Student: The target is an EthD domain-containing protein from Paraburkholderia: MSHIASPTVYVTYEGAPADRFDRSYYVEHHLPLVMRAWQQYGLESVAAFFPPLTHVGTLVICECRFRDEAAIDTAFGSQEAAAVMADVPRFTDLAPTRLRITLL

The starting nanobody is: QVKLQQSGGGLVQPGGSLRLSCAASESISDALYLGWYRQAPGNQRELVATIDKYDGIEYADSVKGRFTISRDNAKNTVYLQMNNLEPGDTAVYYCNLIRFRSVVVVVAYWGQGTQVTVSS

Predicted complex (target, then binder):
């Protein structure tokens, strides 16, 4: 049986250790907001990772798993995307970067 | 993983009523959101109703006053009472649950879908 892996987008925040990033808000409020906004378009899960950081680098990685490739485009092009982006200042001044990963 | 088993639905005349049920295989008391969505052929899936963990409820404008979402945590079941049905309500209805799977992971679960058809 062929293995069908969910297409994944990694949303990262790059910065320095002192840059503001409210981890509790991100996990408790932003991730649920994102899921609520995009589940209808095929978002299946979101997971946050907080790498240790001593220099400029990646403070936060969010793994967003989608049903299929078309779901990614639909979600990011949706009207609900505006509400997701409008929430970003509530936890950080950094801009998110999106890395679209397809299955290996 | 949480399984959502839907029941109810069917064919009904305009003005009629139906009650949709969705039973979860695990507790729903800690769900971030429970909801109902619908999808007519050729359209995107759209929100009908949601209830959050604080019992805050939202409805789509097109169903306000006619549909009621509720939950019974003891039975791990969410309901959609649909009154005064109109032909425009014809769609496949999906129940939905959003929860934390771990401290930092949020997951959505969907039921299998239930056809509702409103026609004379």

Tutor: Every structure and outcome here is a computed prediction, untested by experiment.

Student: I only have budget for mutants that improve binding. Does Val106Phe in the nanobody's CDR3, numbering sequentially, qualify?

Tutor: It doesn't; predicted binding falls sharply. Val106 nestles against the target's Leu31, Pro32, Met35 and Val46, and hydrogen-bonds to Val46 backbone to backbone. The mutant cannot be placed reliably, probably because the ring is too big for this hydrophobic spot.

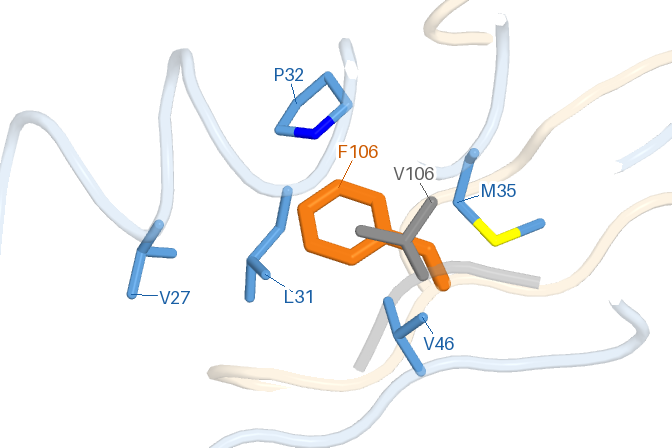
Val106Phe near target Val27, Leu31, Pro32, Met35 and Val46, with the old side chain gray, the new orange and target residues blue. In every panel, a dashed line is a polar contact in that particular model; the discussion ignores those that don't recur across predictions.

Student: Will the target be bound less tightly after Tyr33Phe in CDR1 with Val104Thr and Ala108Gly in CDR3?

Tutor: No, more tightly, the model predicts. Phe33 keeps the contact with target Arg36 and adds Pro32. Thr104 still touches target Val27 and Ala48, and its hydroxyl adds a hydrogen bond to Ala48's backbone. Gly108 gives up contact with target Met35 and Gln39 but keeps its backbone bond to Glu44. No single mutation can take the credit; all three enter the current lead.

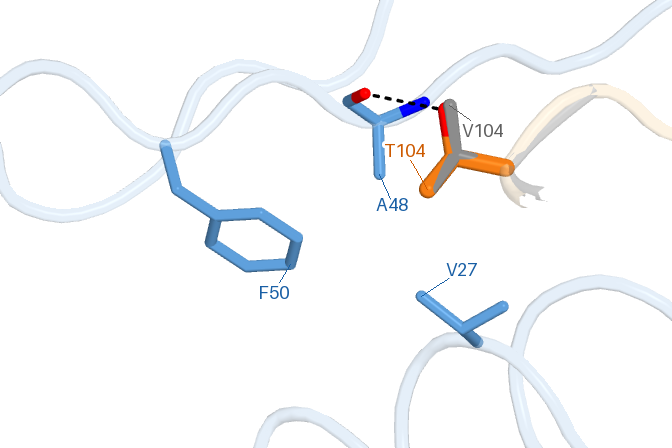
Val104Thr beside target Val27, Ala48 and Phe50.

Student: Characterise the effect of Arg101Glu, in CDR3, on binding.

Tutor: Favourable: predicted binding improves, and Glu101 is carried forward. Neither side chain touches the target steadily. Elsewhere, the binder's Val107 gains target Ser45 while Phe33 loses Pro32. Reversing the charge may alter the loop or longer-range electrostatics, but the contacts don't settle it.

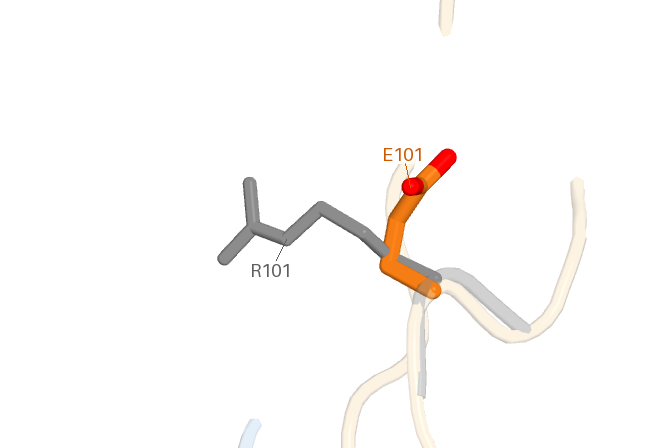
Arg101Glu, with no target residue near enough to draw.

Student: Give a verdict on Gly56Asp in CDR2 with Glu101Tyr and Thr104Val: tighter, looser, or same binding?

Tutor: Much looser, by prediction. Positions 56 and 101 make no lasting target contact before or after. Val104 lacks the hydroxyl that bonds to target Ala48, and the binder's Val107 leaves Ser45. These small changes don't clearly explain so large a drop.

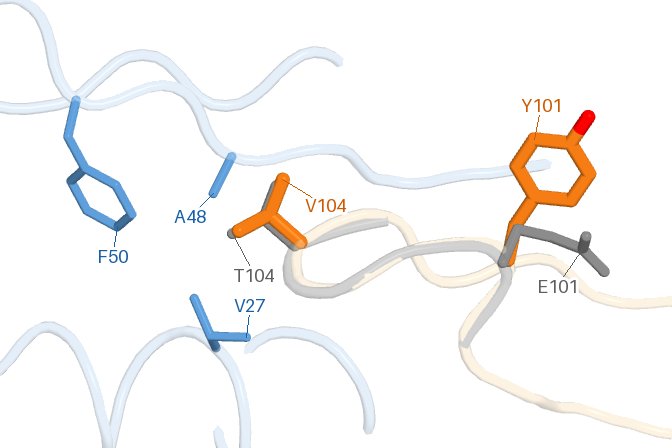
Thr104Val and Glu101Tyr, with target Val27, Ala48 and Phe50.

Student: Does Phe33Ser earn a place in my budget?

Tutor: No, computed binding goes down. The ring lies against target Arg36, which serine hardly reaches. The binder's Thr50 also loses its hydrogen bond to Arg36, and Glu58 its salt bridge. The ring may hold that flexible arginine in place for its polar partners.

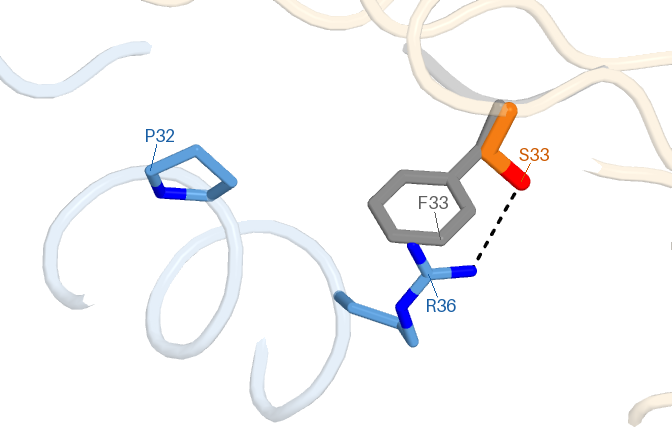
Phe33Ser beside target Pro32 and Arg36.

Student: Is the target bound less tightly after Lys53Leu, in CDR2?

Tutor: Yes, far less tightly in the prediction, which finds no dependable binding arrangement. Lys53 has no regular contact with the target, so the contacts offer no explanation.

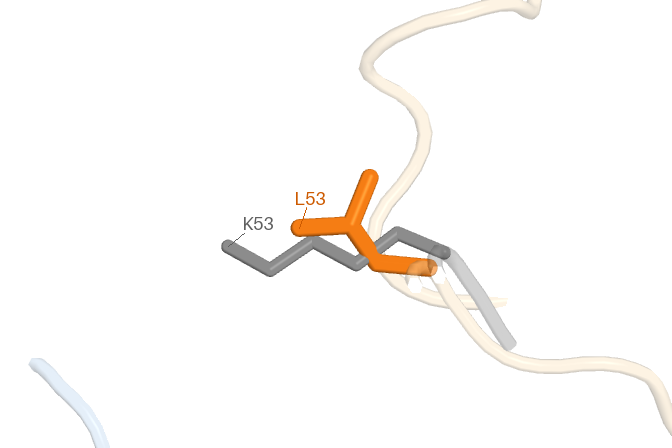
Lys53Leu overlaid on the earlier design's pose, with no target residue near enough to draw.

Student: How would you characterise Ile57Leu, also in CDR2?

Tutor: Neutral: modelled binding is about unaltered, and Ile57 stays. Neither residue engages the target steadily, and their similar size and chemistry presumably make the exchange easy.

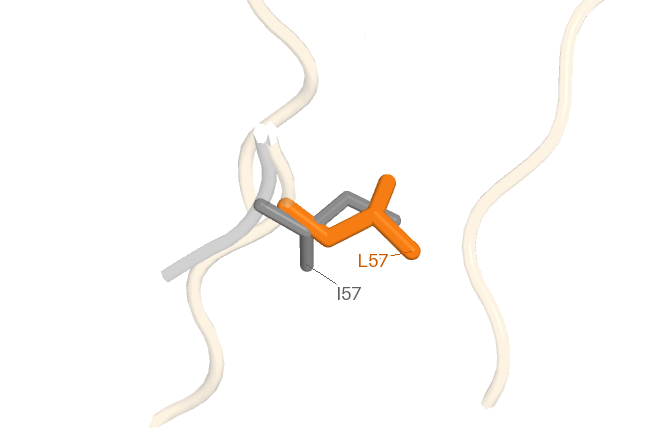
Ile57Leu, with no target residue within drawing range.

Student: Asp52Ser in CDR2 with Phe100Arg in CDR3: tighter, looser, or the same?

Tutor: About the same, as predicted, so neither is kept. Position 52 stays clear of steady contact. Phe100 rests on target Val27, whereas Arg100 hydrogen-bonds to the backbone of Val27 and Glu28. Polar bonds plausibly make up for the lost hydrophobic contact.

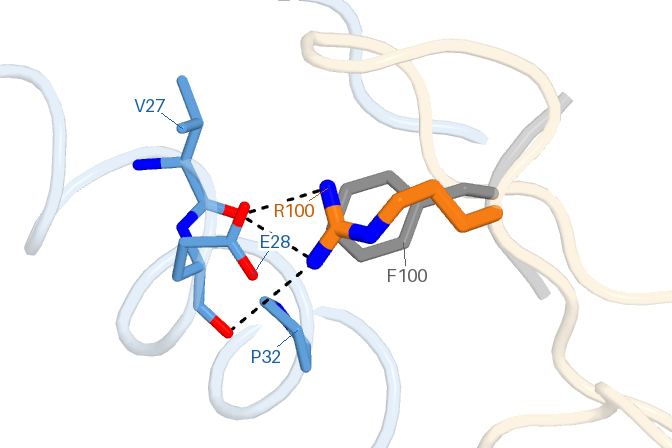
Phe100Arg near target Val27, Glu28 and Pro32.

Student: Does Phe33Val, with Thr50Met in CDR2 and Asn96Val in CDR3, qualify as an improvement?

Tutor: It doesn't; expected binding drops steeply, and the complex becomes uncertain. In the current lead, Phe33 touches target Arg36, Thr50 hydrogen-bonds to it, and Asn96 hydrogen-bonds to target Gln39. The replacements offer neither the ring nor those polar groups, though any of them could be responsible.

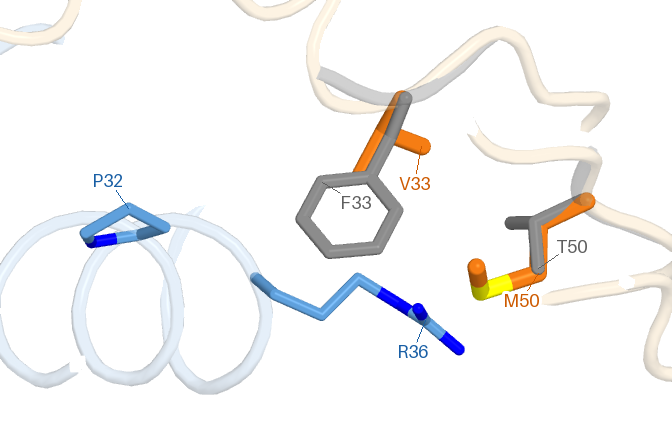
Thr50Met and Phe33Val overlaid on the earlier design's pose, near target Pro32 and Arg36.

Student: Will binding weaken with Phe33Leu, Thr104Ser and Val105Phe?

Tutor: Yes, it is predicted to weaken. Leu33 still meets target Arg36, Ser104 preserves threonine's contacts, and Phe105 adds target Ser45 to Ala47. The binder's Thr50 no longer packs against Arg36. The cause is unclear, but touching more residues need not help.

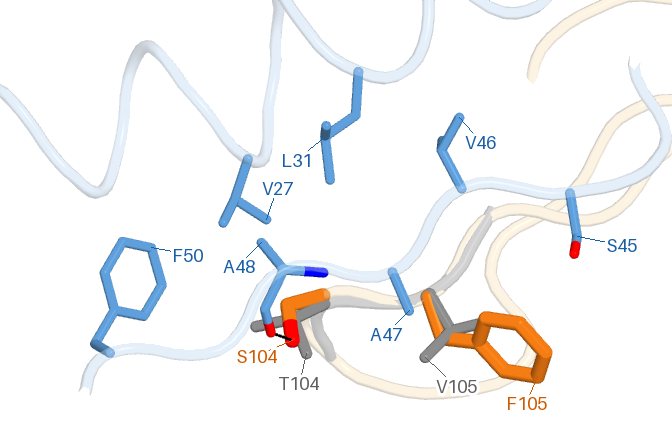
Thr104Ser and Val105Phe, with target Val27, Leu31, Ser45 through Ala48, and Phe50.

Student: Characterise Asn96Ser together with Val105Ala.

Tutor: Favourable: computed binding improves, and both join the current lead. Ser96 keeps the hydrogen bond to target Gln39, and Ala105 still touches Ala47. Gln39 gains a backbone hydrogen bond with the binder's Tyr109 and loses its bond to framework Tyr37. Smaller side chains may let CDR3 settle better, though their separate effects are unknown.

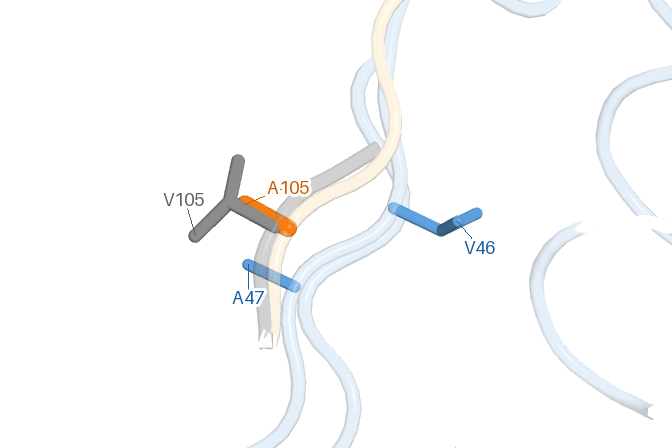
Val105Ala beside target Val46 and Ala47.

Student: Your verdict on Ile98Val, in CDR3?

Tutor: Looser, the model says. Ile98 spans target Met35, Arg36 and Gln39; valine, one carbon shorter, retains only Met35. The binder's Ser96 also loses its bond to Gln39, and Val106 slips off Leu31 and Pro32. Reach seems to matter against this helix.

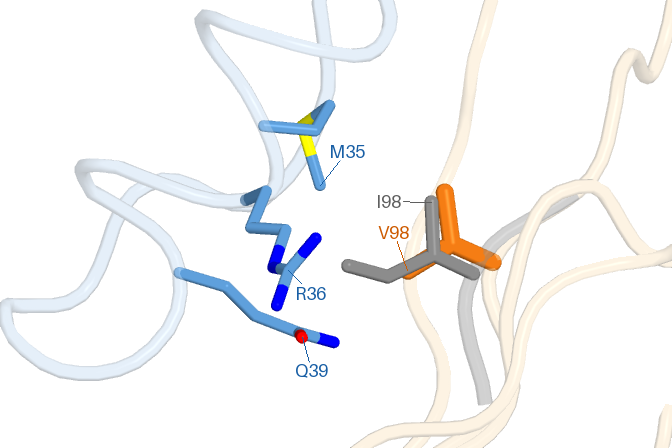
Ile98Val facing target Met35, Arg36 and Gln39.

Student: Is Ile98Val combined with Val107Met and Tyr109Val worth my budget?

Tutor: No, predicted binding goes far down. Val98 again reaches only target Met35, and Met107 simply keeps the Ser45 contact. Val109 loses the backbone bond to target Gln39, now just grazing it, and the binder's Val106 stops packing against Val46. The added mutations seem to compound the loss.

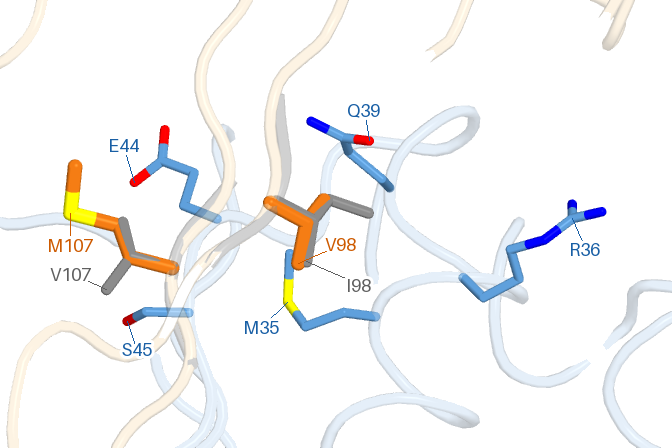
Ile98Val and Val107Met, with target Met35, Arg36, Gln39, Glu44 and Ser45.

Student: Will the target be held less tightly after Phe100Leu?

Tutor: Yes, less tightly in the model. Phenylalanine reaches target Val27, while leucine makes no sustained contact. Since the mutant with Arg100 held level, reach probably matters more here than hydrophobicity.

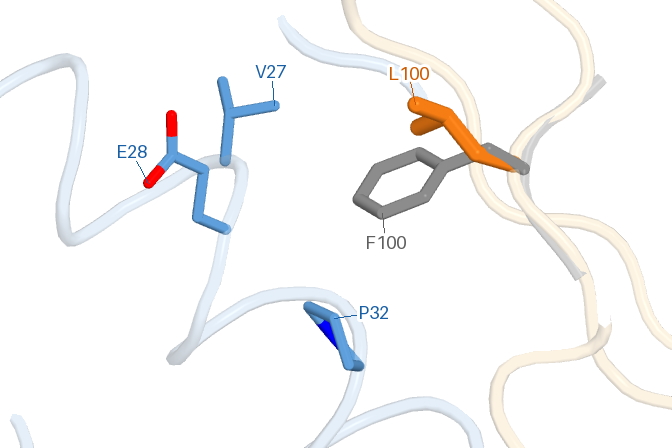
Phe100Leu near target Val27, Glu28 and Pro32.

Student: What is the effect of Ile98Gln, Thr104Ile and Val107Asn?

Tutor: Neutral: expected binding hardly changes, and the current lead stands. Gln98 touches target Met35 and Gln39, and hydrogen-bonds to Gln39 and the Arg36 backbone, apparently supplying the reach valine lacks. Ile104 gives up target Val27 and the hydroxyl bond but gains Phe49. Asn107 still meets Ser45.

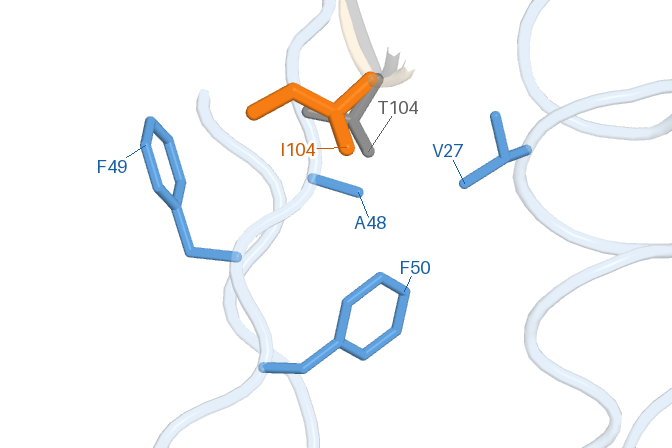
Thr104Ile among target Val27, Ala48, Phe49 and Phe50.

Student: And Thr104Ile alone: tighter, looser, or the same?

Tutor: Much the same, by prediction, so Thr104 stays. Isoleucine keeps the backbone pairing with target Ala48 and makes the same trade for Phe49. The hydroxyl therefore seems replaceable, and its absence alone is unlikely to explain the earlier drop involving Thr104Val.

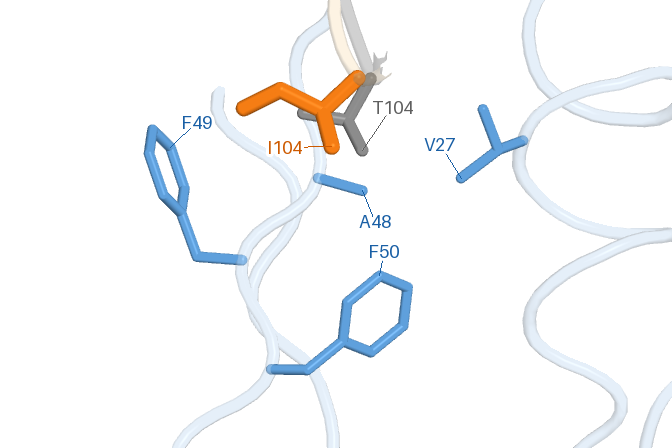
Thr104Ile on its own, with target Val27, Ala48, Phe49 and Phe50.

Student: Which design is best overall?

Tutor: The one with Tyr33Phe, Asn96Ser, Arg101Glu, Val104Thr, Val105Ala and Ala108Gly. It is predicted to bind far better than the start, with a confidently modelled interface: QVKLQQSGGGLVQPGGSLRLSCAASESISDALFLGWYRQAPGNQRELVATIDKYDGIEYADSVKGRFTISRDNAKNTVYLQMNNLEPGDTAVYYCSLIRFESVTAVVGYWGQGTQVTVSS

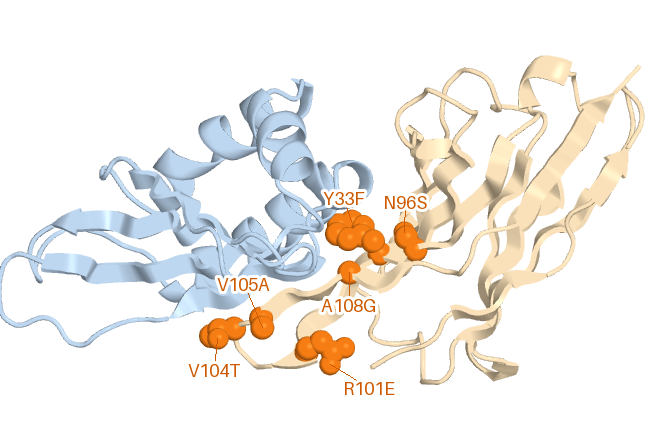
The final complex, target pale blue and binder pale orange, with side chains changed from the start as orange spheres.

Student: What does this target want from a binder?

Tutor: The predictions favor a CDR3 that runs along the target's strand, with binder positions 104, 106 and 108 bonding through their backbones to Ala48, Val46 and Glu44. Position 106 suits a compact hydrophobic residue like valine, 104 accepts threonine or isoleucine, and small residues serve at 105 and 108.

Against the target's helical surface, they favor an aromatic ring at 33 and Glu58's charge for Arg36, a small hydrogen-bonding residue at 96 for Gln39, and enough reach at 98 and 100, as isoleucine and phenylalanine provide. Glutamate is favored over arginine at 101, for unclear reasons.

They argue against a bulky ring at 106, serine at 33, valine at 98 and leucine at 100, and against leucine at 53, even though that position makes no steady contact.